# Designing a minibinder against a bacterial sugar-phosphate isomerase

The target is a bacterial sugar-phosphate isomerase of the RpiB/LacA/LacB family.

Target sequence: MAAHAKIYLASDHAGVELRKAVAAHIVAQGLQVVDLGPDDGSSVDYPDYGEKLAMALSDDADARGVAICGSGIGISIAVNRFPWARAALVTSAEAARLSREHNNANVIALGERLISQETALACIDAFLATDFEGGRHARRVDKLTKLSP

Starting binder sequence: EKGSLELYPKGKYKGDVIEYKSVDELIEDIEKVKESPDYEVDEKTFEKIKKLKGRKDISAEATKVDKDTYMIVLINKKTGERIIFAAKIIKKR

Folding the sequences together gives this model.
């Protein structure tokens, strides 16, 4: 398990059930989470919660995030508007692992309507357990970080 | 069937969730459980919770998730943030 102390979770209302299951899963492993909401079933806008997640990560390179919406797509786009965030939308544990190994993803994005809960939890395990490989991948990640209009 | 926190309730049940108006009430219930010879409490986790004693802006929820384990939610009433972790309270025979 990678040695990072802070795991942040956020979703829109379409991802609330999966977000709660992810929280319980991580906590069952003896880890702590910070759940950014939303707390009730009221309709919310995924860009607001993508922003909340990105801002929670802004000062801590070791922090990790989990972003959930119906497909995972919209919230991943929102999080990726922030230069310190690297959100990977994944549908398999292999993709989650590769996002860490090759891309130094600090956020994983999941779609409650696209993958089973079992698959989502496997993605979480791979994401939290896998270290960035560095090497030639570090140069490419640095280029990504330096992109600007 | 009732777990350890159910034996000493400062909290209110709402379904399977035990709600506490303040973190101090949760601390009081856990201290009562610790005093019982029938239970063993995760001291590292309890010491973390005790550091928040006196915080009126923090409420709590506890939900039993298996035979020995509660999911604890600490809720900052001002920001809405929730800190979630497991606490073990083990019934001795």
């Amino acid at each position: 398990m990678a040695a990072h102390a802070k795991i942040y979770l956020a979703s829109d209302h379409a991802g609330v059930e999966l977000r709660k299951a992810v929280a319980a899963h991580i906590v069952a492993q003896g880890l702590q989470v910070v759940d950014l909401g939303p707390d009730d079933g009221s309709s919310v806008d995924y860009p607001d919660y993508g922003e909340k997640l990105a801002m929670a990560l802004s000062d801590d390179a070791d922090a990790r995030g989990v972003a959930i919406c119906g497909s995972g797509i919209g919230i991943s786009i929102a999080v990726n508007r922030f230069p310190w965030a690297r959100a990977a939308l994944v549908t398999s544990a292999e993709a989650a692992r590769l996002s860490r190994e090759h891309n130094n993803a600090n956020v994983i994005a999941l779609g409650e309507r696209l993958i089973s809960q079992e698959t989502a939890l496997a993605c979480i395990d791979a994401f939290l357990a896998t270290d960035f490989e560095g090497g030639r991948h570090a140069r490419r990640v640095d280029k990504l970080t330096k992109l600007s209009p | 069937e009732k777990g350890s926190l159910e034996l000493y309730p400062k909290g209110k049940y709402k379904g399977d969730v035990i709600e506490y108006k303040s973190v101090d009430e949760l601390i009081e219930d856990i201290e009562k459980v610790k005093e019982s010879p029938d239970y063993e409490v995760d001291e590292k986790t309890f010491e973390k919770i005790k550091k928040l004693k006196g915080r009126k802006d923090i409420s709590a929820e506890a939900t039993k998730v298996d035979k020995d384990t509660y999911m604890i939610v600490l809720i900052n009433k001002k920001t809405g943030e929730r800190i979630i972790f497991a606490a073990k309270i083990i019934k001795k025979r």

All structures here are predictions, and computation rather than measurement decides whether a substitution strengthens binding, weakens it or leaves it alone.

1. What does V73A, in the binder's fifth strand, do to the starting design? The modelled interface improves, and A73 is carried forward. Neither the valine nor the alanine keeps up any contact with the target, so the contacts do not explain the gain. Removing two methyl groups may change how the binder's own sheet settles.

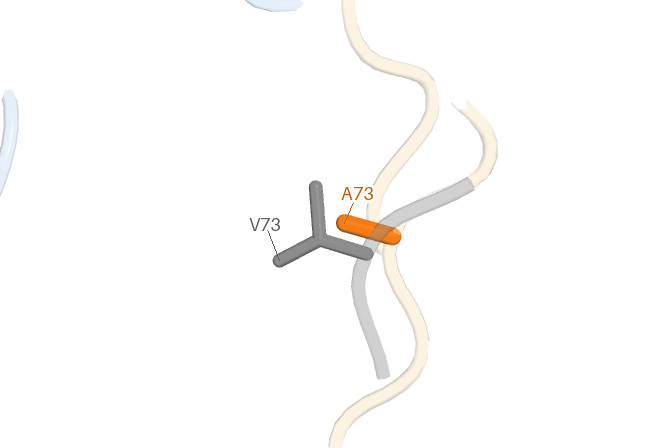
Close-up of V73A, with the old side chain in gray and the new one in orange; target residues, otherwise blue, are too distant to be drawn. Each close-up shows one of several predicted models, with close polar atoms joined by dashes; the text goes by what most predictions agree on, which may be fewer bonds.

2. How does V65L, in the binder's fourth strand, compare with the best design so far? Computed binding goes up, and L65 is kept alongside A73. The valine has no lasting contact with the target, whereas leucine, one carbon longer, just reaches V27 on a target helix. The extra reach toward a nonpolar surface is a plausible source of the gain, although the contact is light.

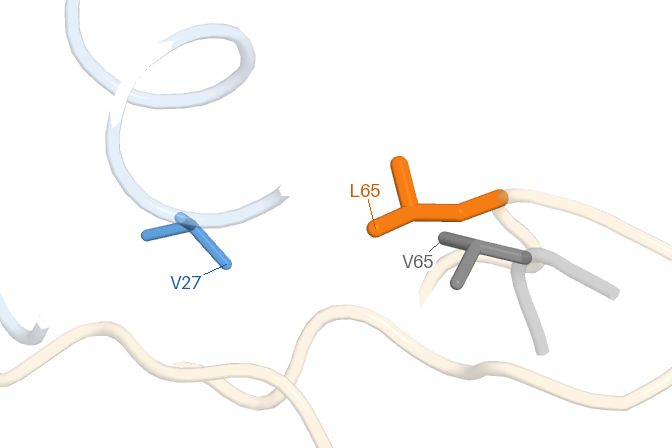
The binder's V65L substitution beside target residue V27.

3. What happens with I84V, in the binder's sixth strand? This substitution is predicted to impair binding, so I84 stays. Both residues rest against the target's V27 and V33, and both form a backbone hydrogen bond with V33, which lies in a target strand. The partners are unchanged, but valine is one carbon smaller and may fill the space between the target's helix and strand less completely.

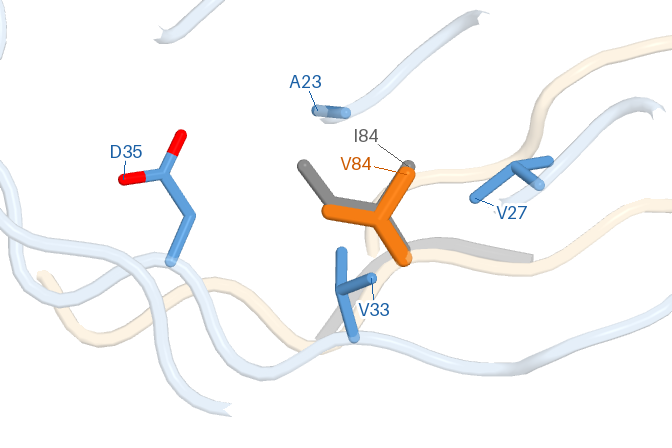
I84V on the binder, with A23, V27, V33 and D35 of the target.

4. On the same binder strand, what is the effect of R82Y? The modelled interface deteriorates sharply, and the substitution is dropped. In the best design so far, R82 makes a backbone hydrogen bond with the target's D35; in the starting design it also forms a salt bridge with the target's D39. The tyrosine variant cannot be placed reliably on the target, so its contacts are unknown. A rigid aromatic ring may be a poor replacement for a flexible, positive side chain near these two aspartates.

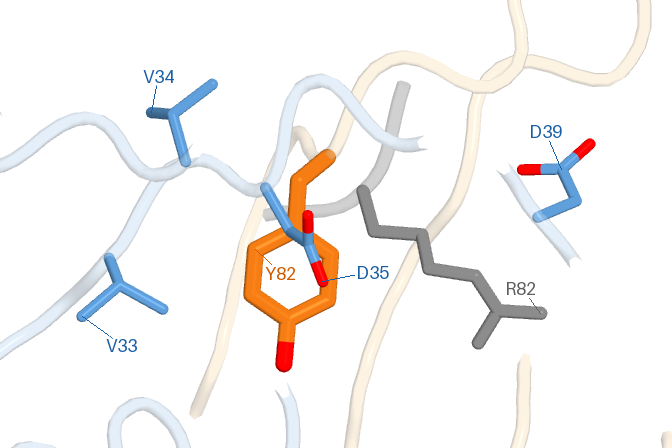
R82Y laid onto the earlier design's pose, with target residues V33, V34, D35 and D39.

5. What follows when F85A puts a methyl group in place of an aromatic side chain on the binder's sixth strand? Computed binding falls steeply, and F85 is retained. The phenylalanine lies against the target's Q32, while the alanine variant yields no trustworthy arrangement of the complex. The ring could matter through that contact, through support of the binder's own fold, or both; this trial cannot separate them.

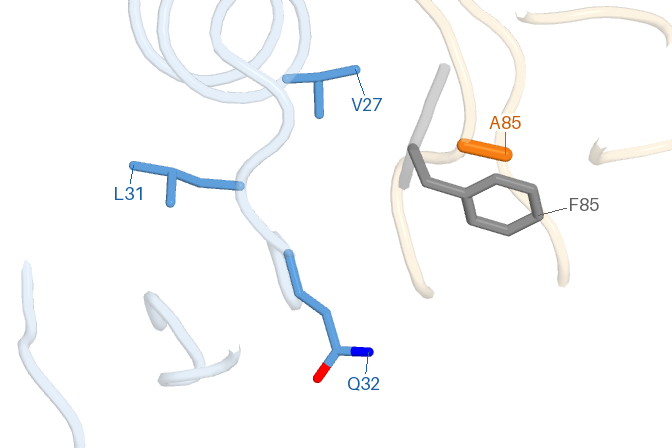
The binder's F85A substitution, shown with target residues V27, L31 and Q32.

6. How does the binder fare with R82M, which offers a flexible but uncharged side chain? The change is predicted to diminish binding, and arginine remains. Methionine preserves the backbone hydrogen bond with the target's D35 and also settles against that residue. An added contact is therefore no guarantee of a gain. The likely cost is the loss of positive charge beside an acidic stretch of the target.

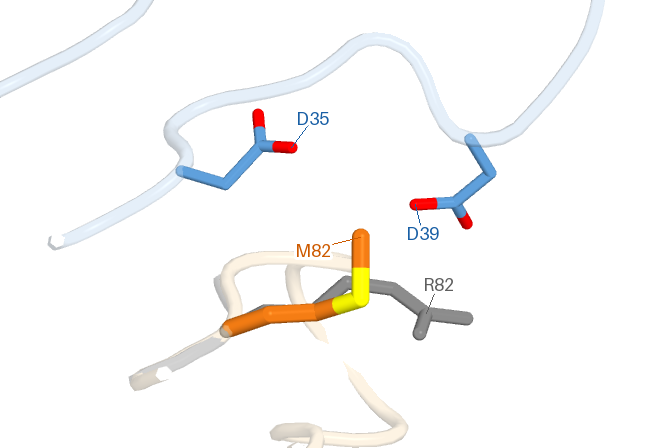
R82M on the binder, near the target's D35 and D39.

7. And what does lysine do at that binder position, in R82K? Computed binding is essentially unchanged, so the best design so far keeps R82. Lysine makes the same backbone hydrogen bond with the target's D35. Set beside the methionine result, this suggests that positive charge is useful here, even though neither arginine nor lysine holds a steady salt bridge in this comparison.

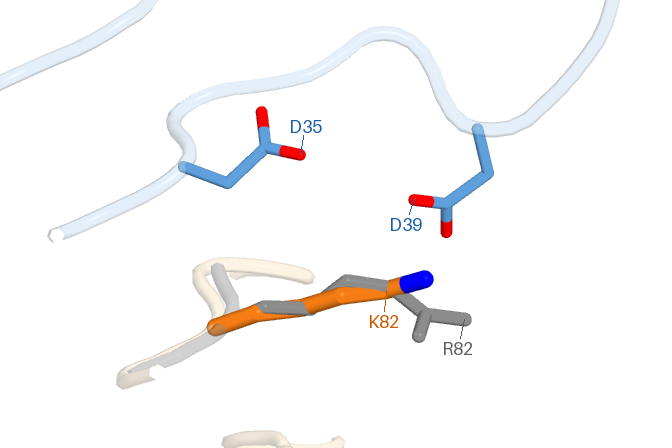
R82K on the binder, with target residues D35 and D39.

8. What comes of placing tryptophan there, with R82W? It is predicted to impair binding severely and is set aside. The backbone hydrogen bond with the target's D35 is present before and after, so that contact does not account for the loss. Tryptophan removes the charge and adds a broad, stiff ring. Both aromatic residues tried here fare worse than methionine, which suggests a penalty for shape on top of the one for lost charge.

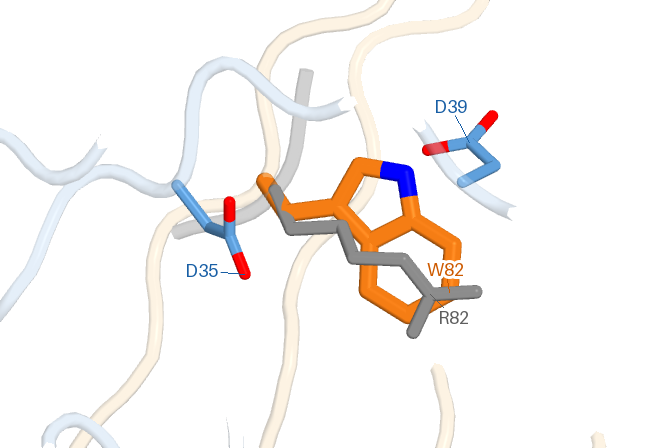
The binder's R82W substitution alongside D35 and D39 of the target.

9. How does the binder respond to F85T, which introduces a small, polar residue common in strands? The modelled interface deteriorates greatly, and F85 stays. Where phenylalanine leans on the target's Q32, the threonine variant has no dependable placement from which to read contacts. Threonine generally suits strands better than alanine does, yet both do badly, so the size or nonpolar surface of the ring seems to be what is missed.

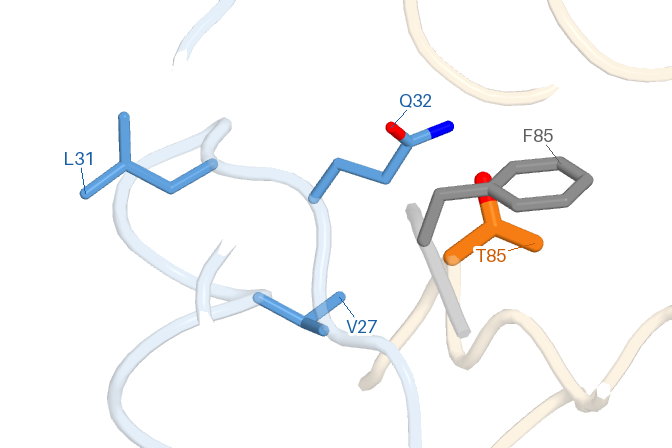
F85T on the binder, with the target's V27, L31 and Q32.

10. What does E81I, an exchange of an acidic side chain for a nonpolar one, do on the binder's sixth strand? It is predicted to boost binding, and I81 joins L65 and A73 in the best design so far. Glutamate and isoleucine both sit against L36 in a target loop, but isoleucine probably makes a better hydrophobic partner for that leucine. Removing a negative charge near the target's D35 and D39 may also help, as may isoleucine's preference for strands.

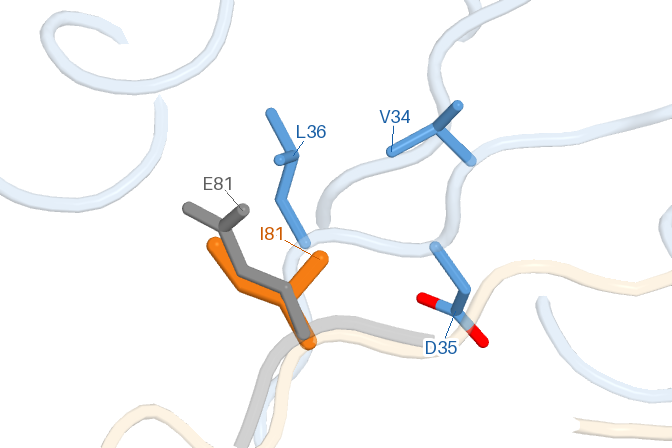
The binder's E81I substitution, with target residues V34, D35 and L36.

11. Does I84L, which keeps the size of the binder's side chain but moves its branch, make a difference? The modelled interface holds about level, and I84 is retained. Leucine keeps both the backbone hydrogen bond and the nonpolar contact with the target's V33, but loses isoleucine's contact with the target's V27. Since valine keeps both partners and still does worse, sufficient nonpolar bulk appears to count for more here than touching V27.

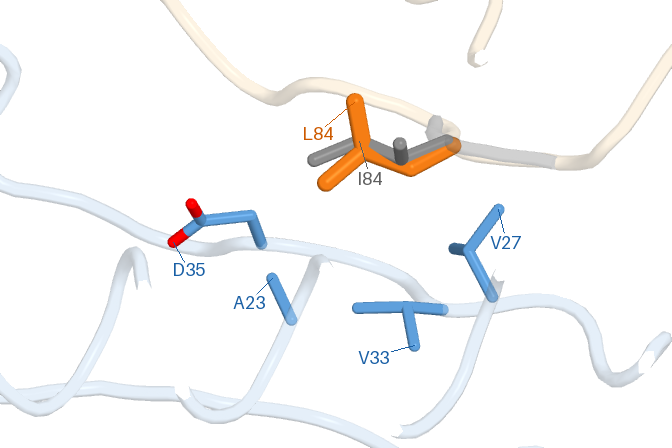
I84L on the binder, among target residues A23, V27, V33 and D35.

12. What is the result of putting proline into the binder's sixth strand with F85P? Computed binding goes down by a wide margin, and the substitution is discarded. In the best design so far, F85 now only grazes the target's V27, L31 and Q32, and the proline variant gives no convincing bound structure. Proline removes the aromatic ring and a backbone hydrogen-bond donor, and tends to distort strands. With alanine and threonine also faring badly, and the ring's direct contacts so light, F85 may serve largely to hold the binder's strand in shape.

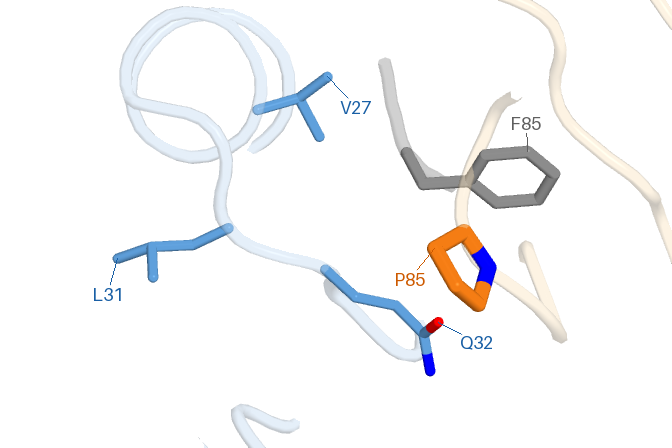
F85P superimposed on the earlier design's pose, with V27, L31 and Q32 of the target.

13. What happens when I84M gives the binder an unbranched side chain at position 84? Predicted binding stays about where it is, and isoleucine again remains. Methionine maintains the backbone hydrogen bond and side-chain contact with the target's V33, while trading V27 for A23 on the target helix. This fits the idea that the site accepts several nonpolar shapes of roughly isoleucine's size.

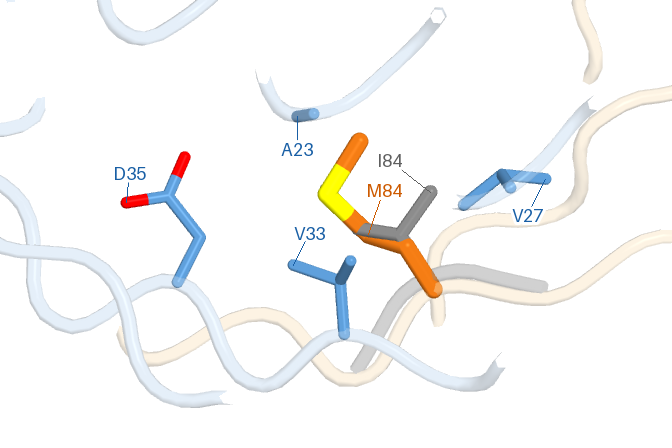
The binder's I84M substitution, with A23, V27, V33 and D35 of the target.

14. How does a larger nonpolar residue at binder position 81, through I81W, affect the design? The modelled interface deteriorates, so I81 stays. Tryptophan meets the target's L36 just as isoleucine does, and gains no new partner for its extra size. A compact, branched side chain may fit against that leucine, or support the binder's strand, better than a wide, flat ring.

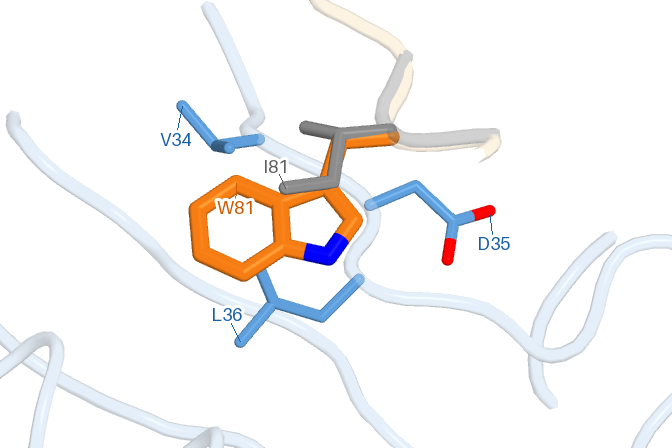
I81W on the binder, next to target residues V34, D35 and L36.

15. What does shortening a side chain on the binder's sixth strand with I83V do? Computed binding hardly moves, and the best design so far keeps I83. Both residues contact Q32 on the target's strand, so isoleucine's extra carbon seems to add little. The same exchange is unfavorable at binder position 84, a reminder that neighbors in a strand point to opposite faces and meet different surroundings.

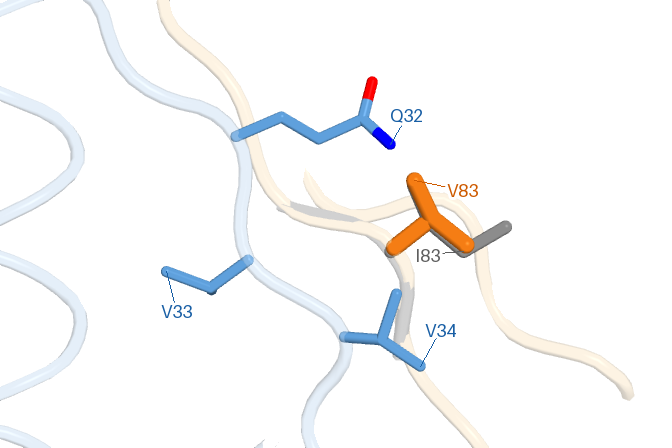
The binder's I83V substitution, with the target's Q32, V33 and V34.

16. What is the effect of enlarging a side chain farther along that binder strand, with A86I? It is predicted to diminish binding, and A86 is kept. Alanine only brushes the target's V27, whereas isoleucine presses against both V27 and G30. The added contacts do not by themselves explain the loss. One possibility is that the larger residue crowds the end of the target helix and strains the neighboring strand pairing.

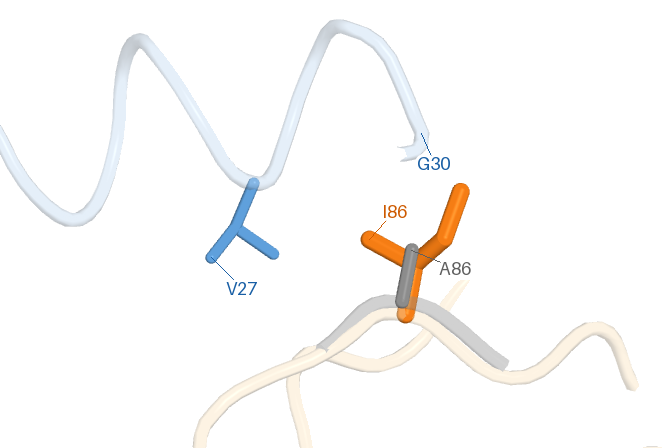
A86I on the binder, with target residues V27 and G30.

The best design overall carries V73A, V65L and E81I. Its predicted binding is far better than that of the starting design, and its interface is modelled with confidence.

Final binder sequence: EKGSLELYPKGKYKGDVIEYKSVDELIEDIEKVKESPDYEVDEKTFEKIKKLKGRKDISAEATKLDKDTYMIALINKKTGIRIIFAAKIIKKR

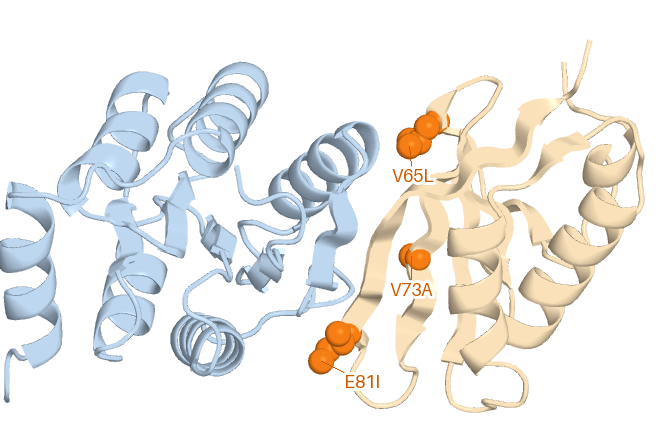
The whole final complex, with the target in pale blue, the binder in pale orange and the side chains that differ from the start as orange spheres.

Against this target, the predictions favor a binder strand that pairs with the target's strand, through backbone hydrogen bonds from binder R82 to target D35 and from binder I84 to target V33. Along that binder strand, they favor a compact nonpolar residue at 81 against the target's L36, and arginine or lysine at 82 near the target's aspartates. Isoleucine or valine serves at 83 against the target's Q32, and isoleucine, leucine or methionine at 84 against the target's V33. Phenylalanine is strongly preferred at 85, and alanine does better than isoleucine at 86.

Nonpolar residues on the binder's fourth and fifth strands cover the target helix. In the final model, binder L65 rests on target A28, and binder M71, which is never varied, lies against target A24 and V27. Alanine is favored over valine at binder position 73, without any steady target contact.

The predictions argue against removing the binder's positive charge at 82, especially for an aromatic ring, and against replacing F85 with a small residue or proline. They also disfavor shrinking position 84 to valine, placing glutamate or tryptophan at 81, and adding bulk at 86.